Q: A pair of neighbouring arginines stands out on this target, a DUF423-domain-containing protein from Dimargaritaceae, and an antibody Fv is modelled against them. What should a reader have in hand before looking at substitutions?
Target: MASLISHTLFWRLGCVLGASGVGLGAYGSHGFPRQVNGDEQRVGQWRTAVQYQMMHSLALLAAAYSKRSLVASAFLASGTVLFSGTLYLRALNPDQFSGLRRLAPTGGMLLIFGWLALAV
Starting design, heavy chain and light chain: VH: EVQLVESGGGLVQPGGSLRLSCAASGFTFSFYEMNWVRQAPGKGLEWVGFIAGFLVEQTTEYSTSVKGRFTISRDNSKNTLYLQMNSLRAEDTAVYYCARTFLITGMDFWGQGTLVTVSS VL: DIQMTQSPSSLSASVGDRVTITCRASSSVSYLHWYQQKPGKAPKLLIYDASKLQSGVPSRFSGSGSGTDYTLTISSLQPEDFATYYCQQDYSDKLTFGQGTKLEIK

Predicted starting complex, target first:
Amino acid sequence: MASLISHTLFWRLGCVLGASGVGLGAYGSHGFPRQVNGDEQRVGQWRTAVQYQMMHSLALLAAAYSKRSLVASAFLASGTVLFSGTLYLRALNPDQFSGLRRLAPTGGMLLIFGWLALAV
Amino acid sequence: EVQLVESGGGLVQPGGSLRLSCAASGFTFSFYEMNWVRQAPGKGLEWVGFIAGFLVEQTTEYSTSVKGRFTISRDNSKNTLYLQMNSLRAEDTAVYYCARTFLITGMDFWGQGTLVTVSS
Amino acid sequence: DIQMTQSPSSLSASVGDRVTITCRASSSVSYLHWYQQKPGKAPKLLIYDASKLQSGVPSRFSGSGSGTDYTLTISSLQPEDFATYYCQQDYSDKLTFGQGTKLEIK
């Protein structure tokens, strides 16, 4: 019962991340580049955040559907939020969010562990 | 086994340009943030800049003393870090080190350094 | 930029002494690291993230602190410990080193 509820919650999170990723991608096409006057580094960070959010929203759906591991789902979910979330924030305001610089690569390592946990 | 070897240092006139290279081996180069750190003769360490690794290598940052004059790049297929130095000044005279960082571990491995002398 | 101020700038001590070096940041930081540098050599990482001992570094080295105030302690000074020590913050996008503390034999 508790594990079925947890898989359902991860499924719903994957759906929310997918839907919001489409919206953030649409903003990243025109709105965000104009907001930052074409700053290539910030635009690239936004694009990378969208790309990883979309890819790992699907990975989270697959993990939740297969019910293979709640540990894998937790790594994938937390890794996605940390990786893409940090990149969005730092793209929006690099000076304000300078102190979060280490969280993106940490999130990337969580994603690697999430993929590996799916194989077990 | 881990190696970082700087090259390209030498004597250059003020206003000149020079390109430093740092050849890496013995580790997965693309996972590491790479730093340039310099040390003027008889002086302390001064961070020059970094280029992020692990899926975010488009991100660079520079110290205020070199921003706009120096450009850091990397070629992950060649395991090589570069520092392009333009508009060189006498105060840029230093030994230039490359150093790697993984996540929160600090600069855990340093090259031997290459001397850049900017003088008339 | 975050300024890192080390105290003292230089220090004389004898083998066997307990030595403490401090590092103060101009604003709150995380991911503070300590390095040792001997003349003519590249720096060597001693302590990362305030208190974590780097592999291969003797246990007489220890670090503590948080926020703006950090310390490096050598519990029983050895002859090979005479060097210059630097703190470095890795919190901000613009990394900064302290000015260094030179540890000399008395």

A: The arginines are the target's Arg101 and Arg102. In the starting model, heavy-chain Glu33 and light-chain Asp90 and Asp93 bring negative charge to them, while heavy-chain Phe54 and Leu55 cover greasier ground around Tyr52, Phe83 and Met109. Numbering runs sequentially along each chain. Structures and binding effects alike are computed, read from how a structure prediction model scores the interface; none is measured.

Q: Start with light-chain Y91N, in CDR-L3. Tyr91 lies against the target's Gly99. What's the verdict?

A: Unfavourable, with weaker predicted binding, so the starting design remains the running best. Asn91 makes only slight contact with Gly99, and heavy-chain Thr59 and Phe102 and light-chain Tyr31 each lose a contact too. A likely reason is that asparagine is smaller than tyrosine and has no aromatic ring to lay on the glycine.

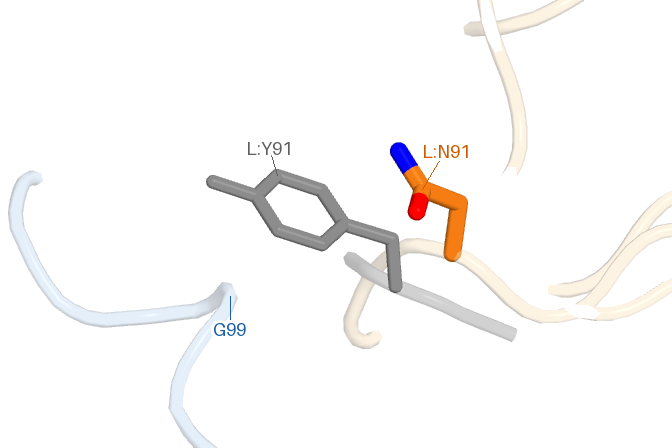
Close-up of light-chain Y91N, with the old side chain in gray, the new one in orange and the target's Gly99 in blue. These views use one predicted model apiece and draw its polar contacts as dashes; the text follows the consensus of the predictions, so the two can differ.

Q: Next, heavy-chain V56A in CDR-H2, where Val56 rests on the target's Phe83. Can you tell me whether binding gets worse or better?

A: Worse, most likely, by the prediction; the running best stands. Ala56 loses Phe83 and just grazes Pro105. Nearby, Phe54 gives up Gly108, Met109 and Ile112, though Leu55 picks up Met109 and Glu57 picks up Thr48. Alanine is probably too small to fill valine's space.

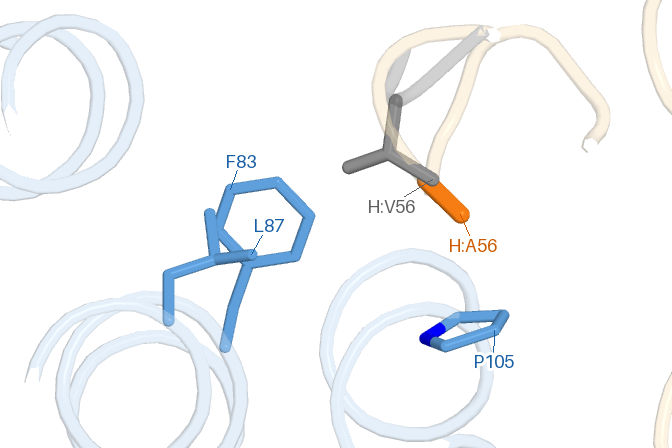
Close-up of heavy-chain V56A with the target's Phe83, Leu87 and Pro105.

Q: Now a triple mutant: heavy-chain L55A (CDR-H2) and L103Y (CDR-H3), with light-chain D90N (CDR-L3). Leu55 covers Tyr52 and Phe83; Leu103 touches Pro105 and Met109 while its backbone hydrogen-bonds to Arg102; Asp90 forms salt bridges with both arginines and a backbone hydrogen bond to Arg101. Should it be considered a downgrade from the running best?

A: Yes, a large one, as predicted, and nothing is carried forward. The model gives no dependable placement for the three new side chains, so their contacts can't explain the drop, and no one substitution can be blamed.

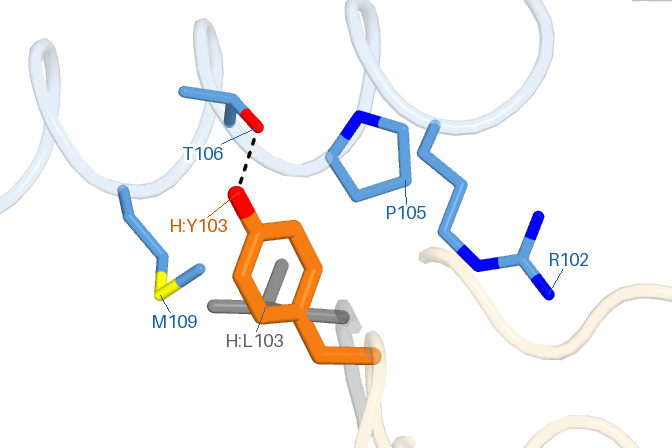
Close-up of heavy-chain L103Y with the target's Arg102, Pro105, Thr106 and Met109.

Q: Another triple mutant stays within CDR-L3: light-chain D90N, Y91F and L95Q. Asp90 and Tyr91 have the contacts already described, and Leu95 only skims Arg101. How does it stack up against the running best on binding?

A: Far ahead of it, by prediction, and it becomes the running best. Asn90 gives up the salt bridges but hydrogen-bonds to both arginines through its backbone and to Arg102 through its side chain. Phe91 still covers Gly99, and Gln95 does no more than Leu95 did. The contacts don't show why losing a charge should help, and the credit can't be divided among the three.

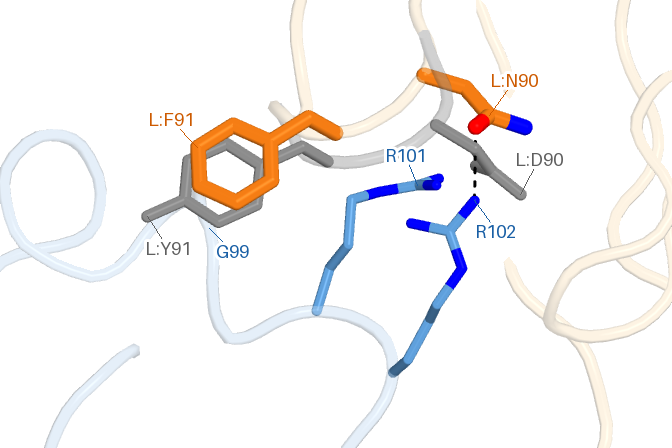
Close-up of light-chain D90N and Y91F with the target's Gly99, Arg101 and Arg102.

Q: On that new running best, take light-chain S92G, also in CDR-L3. Ser92 lightly touches Ser98 and Arg101. What's the verdict?

A: Neutral: predicted binding is about the same, and the running best keeps Ser92. The backbone of Gly92 hydrogen-bonds to Arg101 and that of Phe91 to Arg102, while Asp93 loses its salt bridge with Arg101. These changes may roughly cancel.

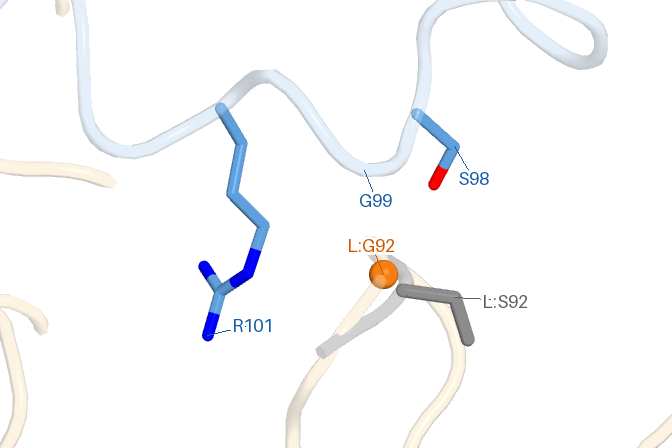
Close-up of light-chain S92G with the target's Ser98, Gly99 and Arg101.

Q: Then heavy-chain L55I (CDR-H2) and F102L (CDR-H3) with light-chain N90L (CDR-L3). Leu55 covers Tyr52 and Phe83, Phe102 sits on Met109, and Asn90 hydrogen-bonds to the arginines. Does binding get worse or better?

A: Much worse, most likely, in the model's view; the running best is unchanged. None of the new side chains has a trustworthy position. One plausible factor is that leucine's side chain, unlike asparagine's, cannot hydrogen-bond to Arg102, but the three changes can't be separated.

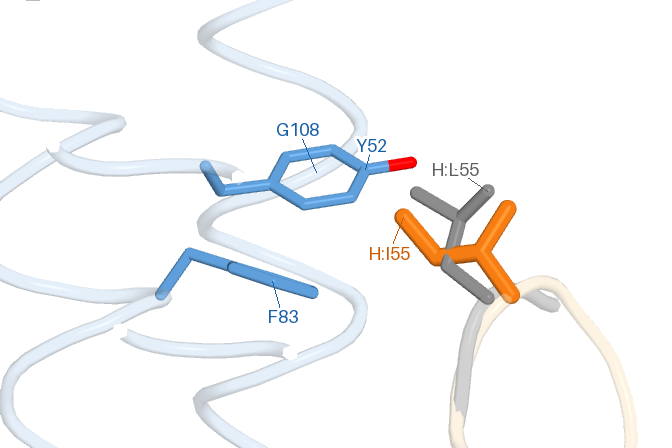
Close-up of heavy-chain L55I with the target's Tyr52, Phe83 and Gly108.

Q: Consider heavy-chain E33D (CDR-H1) and L103I (CDR-H3) with light-chain F91S (CDR-L3). Glu33 forms a salt bridge with Arg101, Leu103 touches Met109 and hydrogen-bonds to Arg102 through its backbone, and Phe91 covers Gly99. Is this mutant a downgrade from the running best?

A: Yes, a large predicted downgrade, so it is set aside. The new contacts can't be read reliably. Serine, like asparagine before it, offers Gly99 no aromatic surface, which may contribute; the shares of E33D and L103I remain unknown.

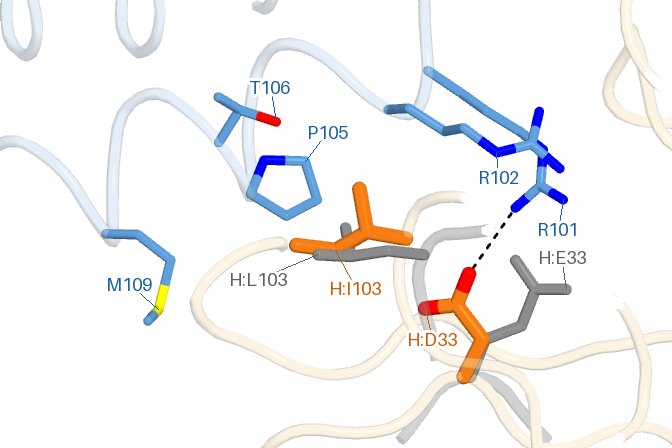
Close-up of heavy-chain L103I and E33D with the target's Arg101, Arg102, Pro105, Thr106 and Met109.

Q: Three heavy-chain substitutions come next: F54W in CDR-H2, and F102Y and L103S in CDR-H3. Phe54 covers Pro105, Gly108, Met109 and Ile112; Phe102 and Leu103 both touch Met109, and Leu103's backbone bonds to Arg102. How does the mutant compare with the running best?

A: Behind it, by prediction, and the running best stays. Trp54 keeps Met109 and Ile112 but not Pro105 or Gly108. Tyr102 has no lasting contact, and Ser103 keeps only the backbone bond. Leu55 gains Gly108, while Val56 loses Leu87. Reduced greasy contact around Met109 is a likely cause, shared among the three.

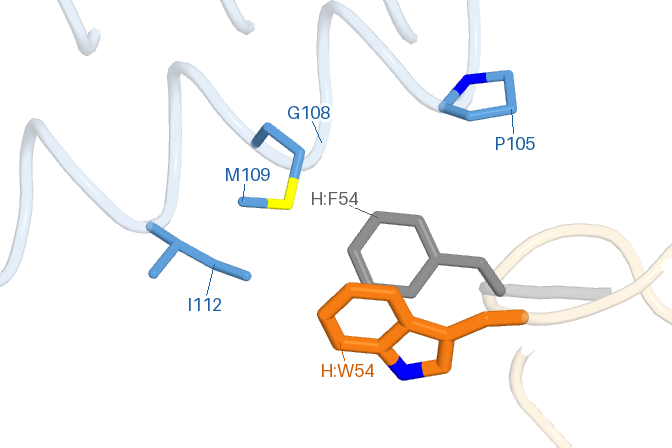
Close-up of heavy-chain F54W with the target's Pro105, Gly108, Met109 and Ile112.

Q: Light-chain Y31L, in CDR-L1, is a lone substitution. Tyr31 lies along Arg102. What's the verdict?

A: Favourable: binding is predicted to improve, and Leu31 joins the running best. Leu31 still lies along Arg102, and the backbones of Phe91 and Ser92 now hydrogen-bond to Arg101. Those added bonds may account for the gain, though why leucine brings them is not evident.

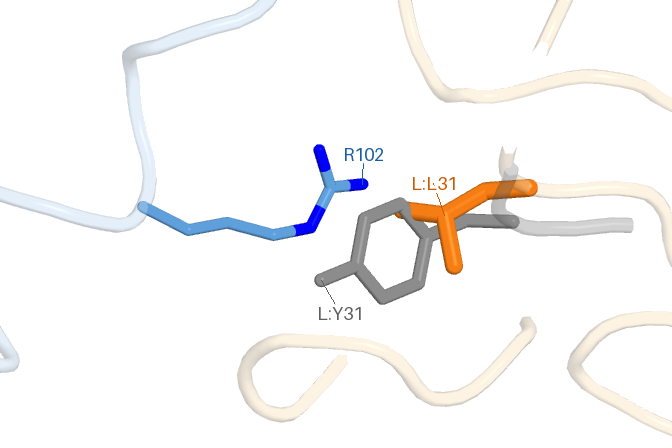
Close-up of light-chain Y31L with the target's Arg102.

Q: Now heavy-chain I104L (CDR-H3) with light-chain L31Y (CDR-L1) and F91Y (CDR-L3). Ile104 only brushes Arg102, Leu31 lies along it, and Phe91 covers Gly99 with a backbone bond to Arg101. Worse or better?

A: Much worse, most likely, according to the model, and the running best holds. Leu104 actually gains contact with both arginines, plus a backbone bond to Arg102. Tyr31 still reaches Arg102 and Tyr91 still covers Gly99, but the backbone bond at position 91 disappears and Phe102 leaves Met109. These contacts don't explain so large a drop.

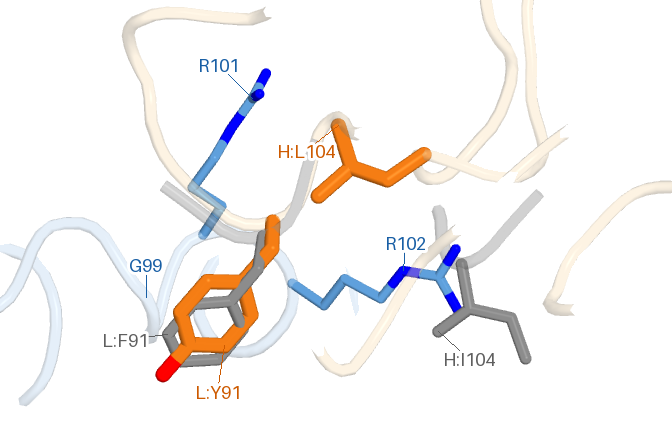
Close-up of light-chain F91Y and heavy-chain I104L with the target's Gly99, Arg101 and Arg102.

Q: Heavy-chain V56A returns, this time on the current running best, where Val56 touches Phe83 and Leu87. Is it a downgrade?

A: Yes, a large predicted downgrade, so Val56 stays. Ala56 contacts Pro105 instead, and Phe54 loses Pro105, Gly108 and Met109. Leu55 gains Pro105 and Gly108, and Glu57 hydrogen-bonds to Thr48, without making up the loss. Alanine's small size again looks like the likeliest reason.

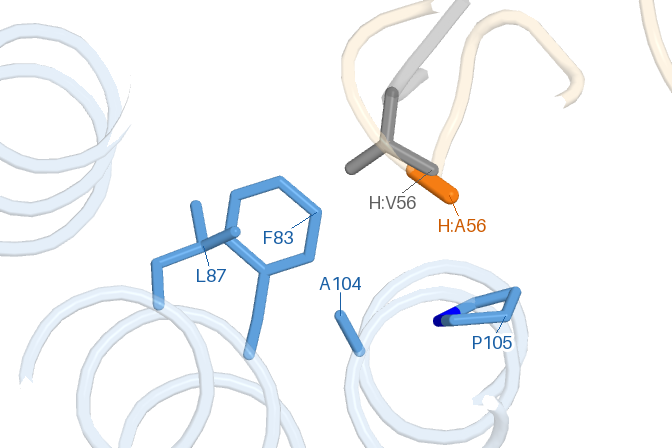
Close-up of heavy-chain V56A with the target's Phe83, Leu87, Ala104 and Pro105.

Q: Next, heavy-chain A52L (CDR-H2) with light-chain S30G (CDR-L1) and S92G (CDR-L3). Ala52 and Ser30 have no settled target contact, and Ser92's backbone bonds to Arg101. How does this mutant stack up?

A: Ahead of it, by prediction, and it becomes the running best. Leu52 now lies against Arg101, Gly30 still touches nothing, and Gly92 keeps the backbone bond. Phe91 adds one to Arg102, while Leu103 loses Pro105 and Leu31 loses Arg102. Leu52's added bulk may help, but the three substitutions came together.

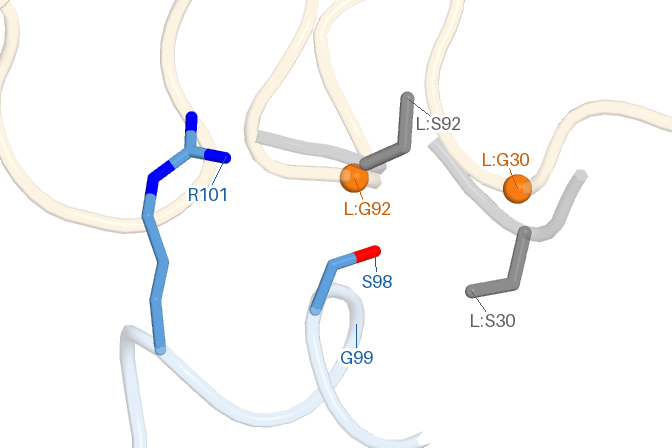
Close-up of light-chain S92G and S30G with the target's Ser98, Gly99 and Arg101.

Q: On that design, try heavy-chain L55Y and T59L (CDR-H2) with F102L (CDR-H3). Leu55 covers Tyr52 and Phe83, Thr59 hydrogen-bonds to Gln45, and Phe102 sits on Met109. What's the verdict?

A: Unfavourable, with weaker predicted binding; the running best remains. Tyr55 makes only light contact with Thr48, Tyr52 and Phe83, and Leu102 loses Met109. Leu59 touches Gln45, Leu87 and Arg90, but its side chain cannot hydrogen-bond. Gln58 gains a backbone bond to Gln41 as Thr60 loses its side-chain one. No single substitution can be blamed.

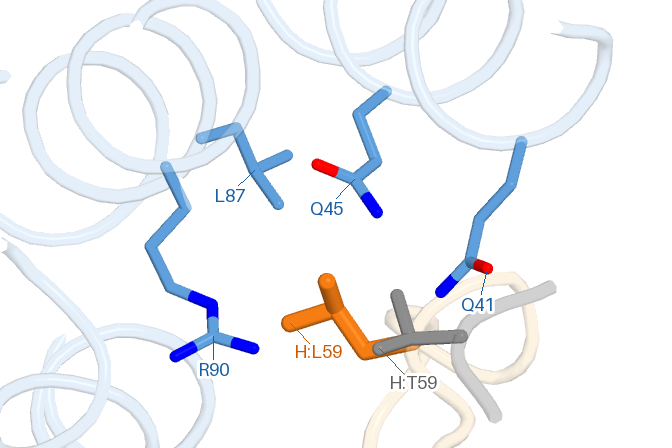
Close-up of heavy-chain T59L with the target's Gln41, Gln45, Leu87 and Arg90.

Q: Then heavy-chain L52A (CDR-H2) and I104L (CDR-H3) with light-chain F91W (CDR-L3). Leu52 lies against Arg101, Ile104 brushes Arg102, and Phe91 covers Gly99 with backbone bonds to both arginines. Worse or better?

A: Much worse, most likely, as modelled, and nothing changes in the running best. Ala52 makes no settled contact, probably because it is too short. Leu104 gains Arg102, as does Leu31; Trp91 stays on Gly99 but keeps only the backbone bond to Arg102. How much each substitution costs is unclear.

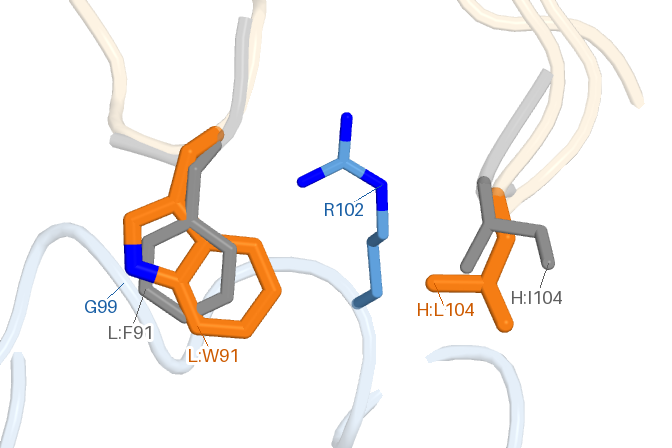
Close-up of light-chain F91W and heavy-chain I104L with the target's Gly99 and Arg102.

Q: Finally, heavy-chain E33D (CDR-H1) with L52P and L55V (CDR-H2). Glu33 forms a salt bridge with Arg101, Leu52 lies against the same arginine, and Leu55 covers Tyr52 and Phe83. Is it a downgrade?

A: Yes, a large one by prediction. No new side chain is placed reliably, so the contacts offer no explanation. Proline's rigidity could disturb the loop, but that is only one possibility among three joint changes.

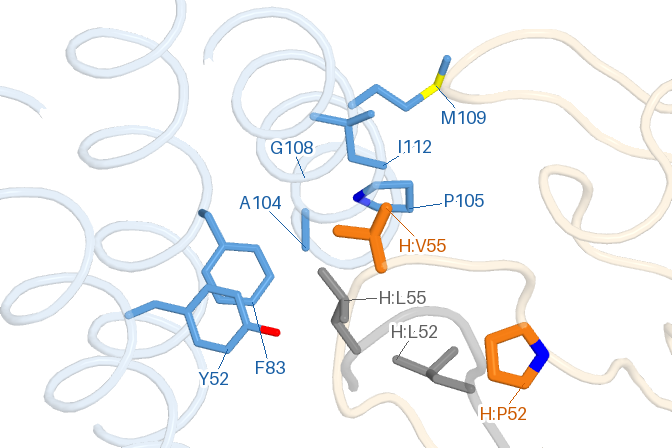
Close-up of heavy-chain L55V and L52P with the target's Tyr52, Phe83, Ala104, Pro105, Gly108, Met109 and Ile112.

Q: Which design is best overall, then?

A: The mutant that brought in heavy-chain A52L with light-chain S30G and S92G, on top of light-chain Y31L, D90N, Y91F and L95Q. It is predicted to bind far better than the starting design.
Final design, heavy chain and light chain: VH: EVQLVESGGGLVQPGGSLRLSCAASGFTFSFYEMNWVRQAPGKGLEWVGFILGFLVEQTTEYSTSVKGRFTISRDNSKNTLYLQMNSLRAEDTAVYYCARTFLITGMDFWGQGTLVTVSS VL: DIQMTQSPSSLSASVGDRVTITCRASSSVGLLHWYQQKPGKAPKLLIYDASKLQSGVPSRFSGSGSGTDYTLTISSLQPEDFATYYCQQNFGDKQTFGQGTKLEIK

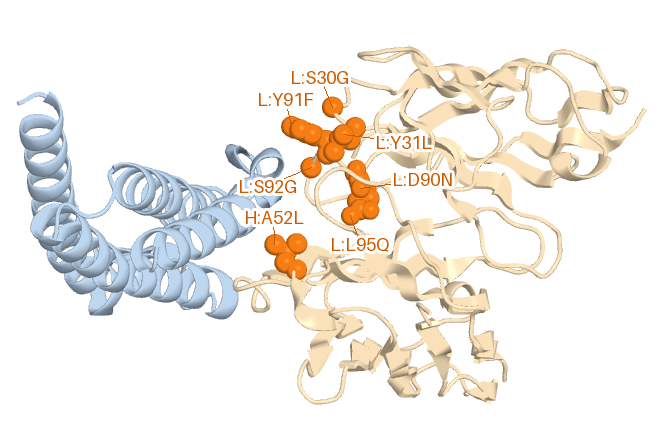
The whole final complex, with the target in pale blue, the binder in pale orange and the side chains that differ from the start as orange spheres.

Q: What does this target want from a binder?

A: The predictions favor a greasy heavy-chain surface beside a light-chain loop that hydrogen-bonds to the arginines. The clearest lesson is heavy-chain Val56: cutting it to alanine is predicted to hurt in both backgrounds. At light-chain 91, an aromatic side chain suits Gly99; asparagine alone weakens predicted binding, while the rankings of phenylalanine, tyrosine and tryptophan are blurred by accompanying changes. Leucine at light-chain 31 is favored over tyrosine when tested alone.

Other lessons are more tentative. Keeping heavy-chain Leu55 on Tyr52 and Phe83, and Phe54, Phe102 and Leu103 around Met109, looks sensible, since every mutant altering them ranks lower, though always with other substitutions. The same holds for Glu33, which pairs with Arg101, and Thr59, which hydrogen-bonds to Gln45. Leucine at heavy-chain 52 and asparagine at light-chain 90 appear in improved designs, but neither is isolated. Light-chain 92 tolerates glycine. What to avoid is shrinking the greasy contacts, or assuming that more negative charge, or more contact with the arginines, must mean stronger predicted binding.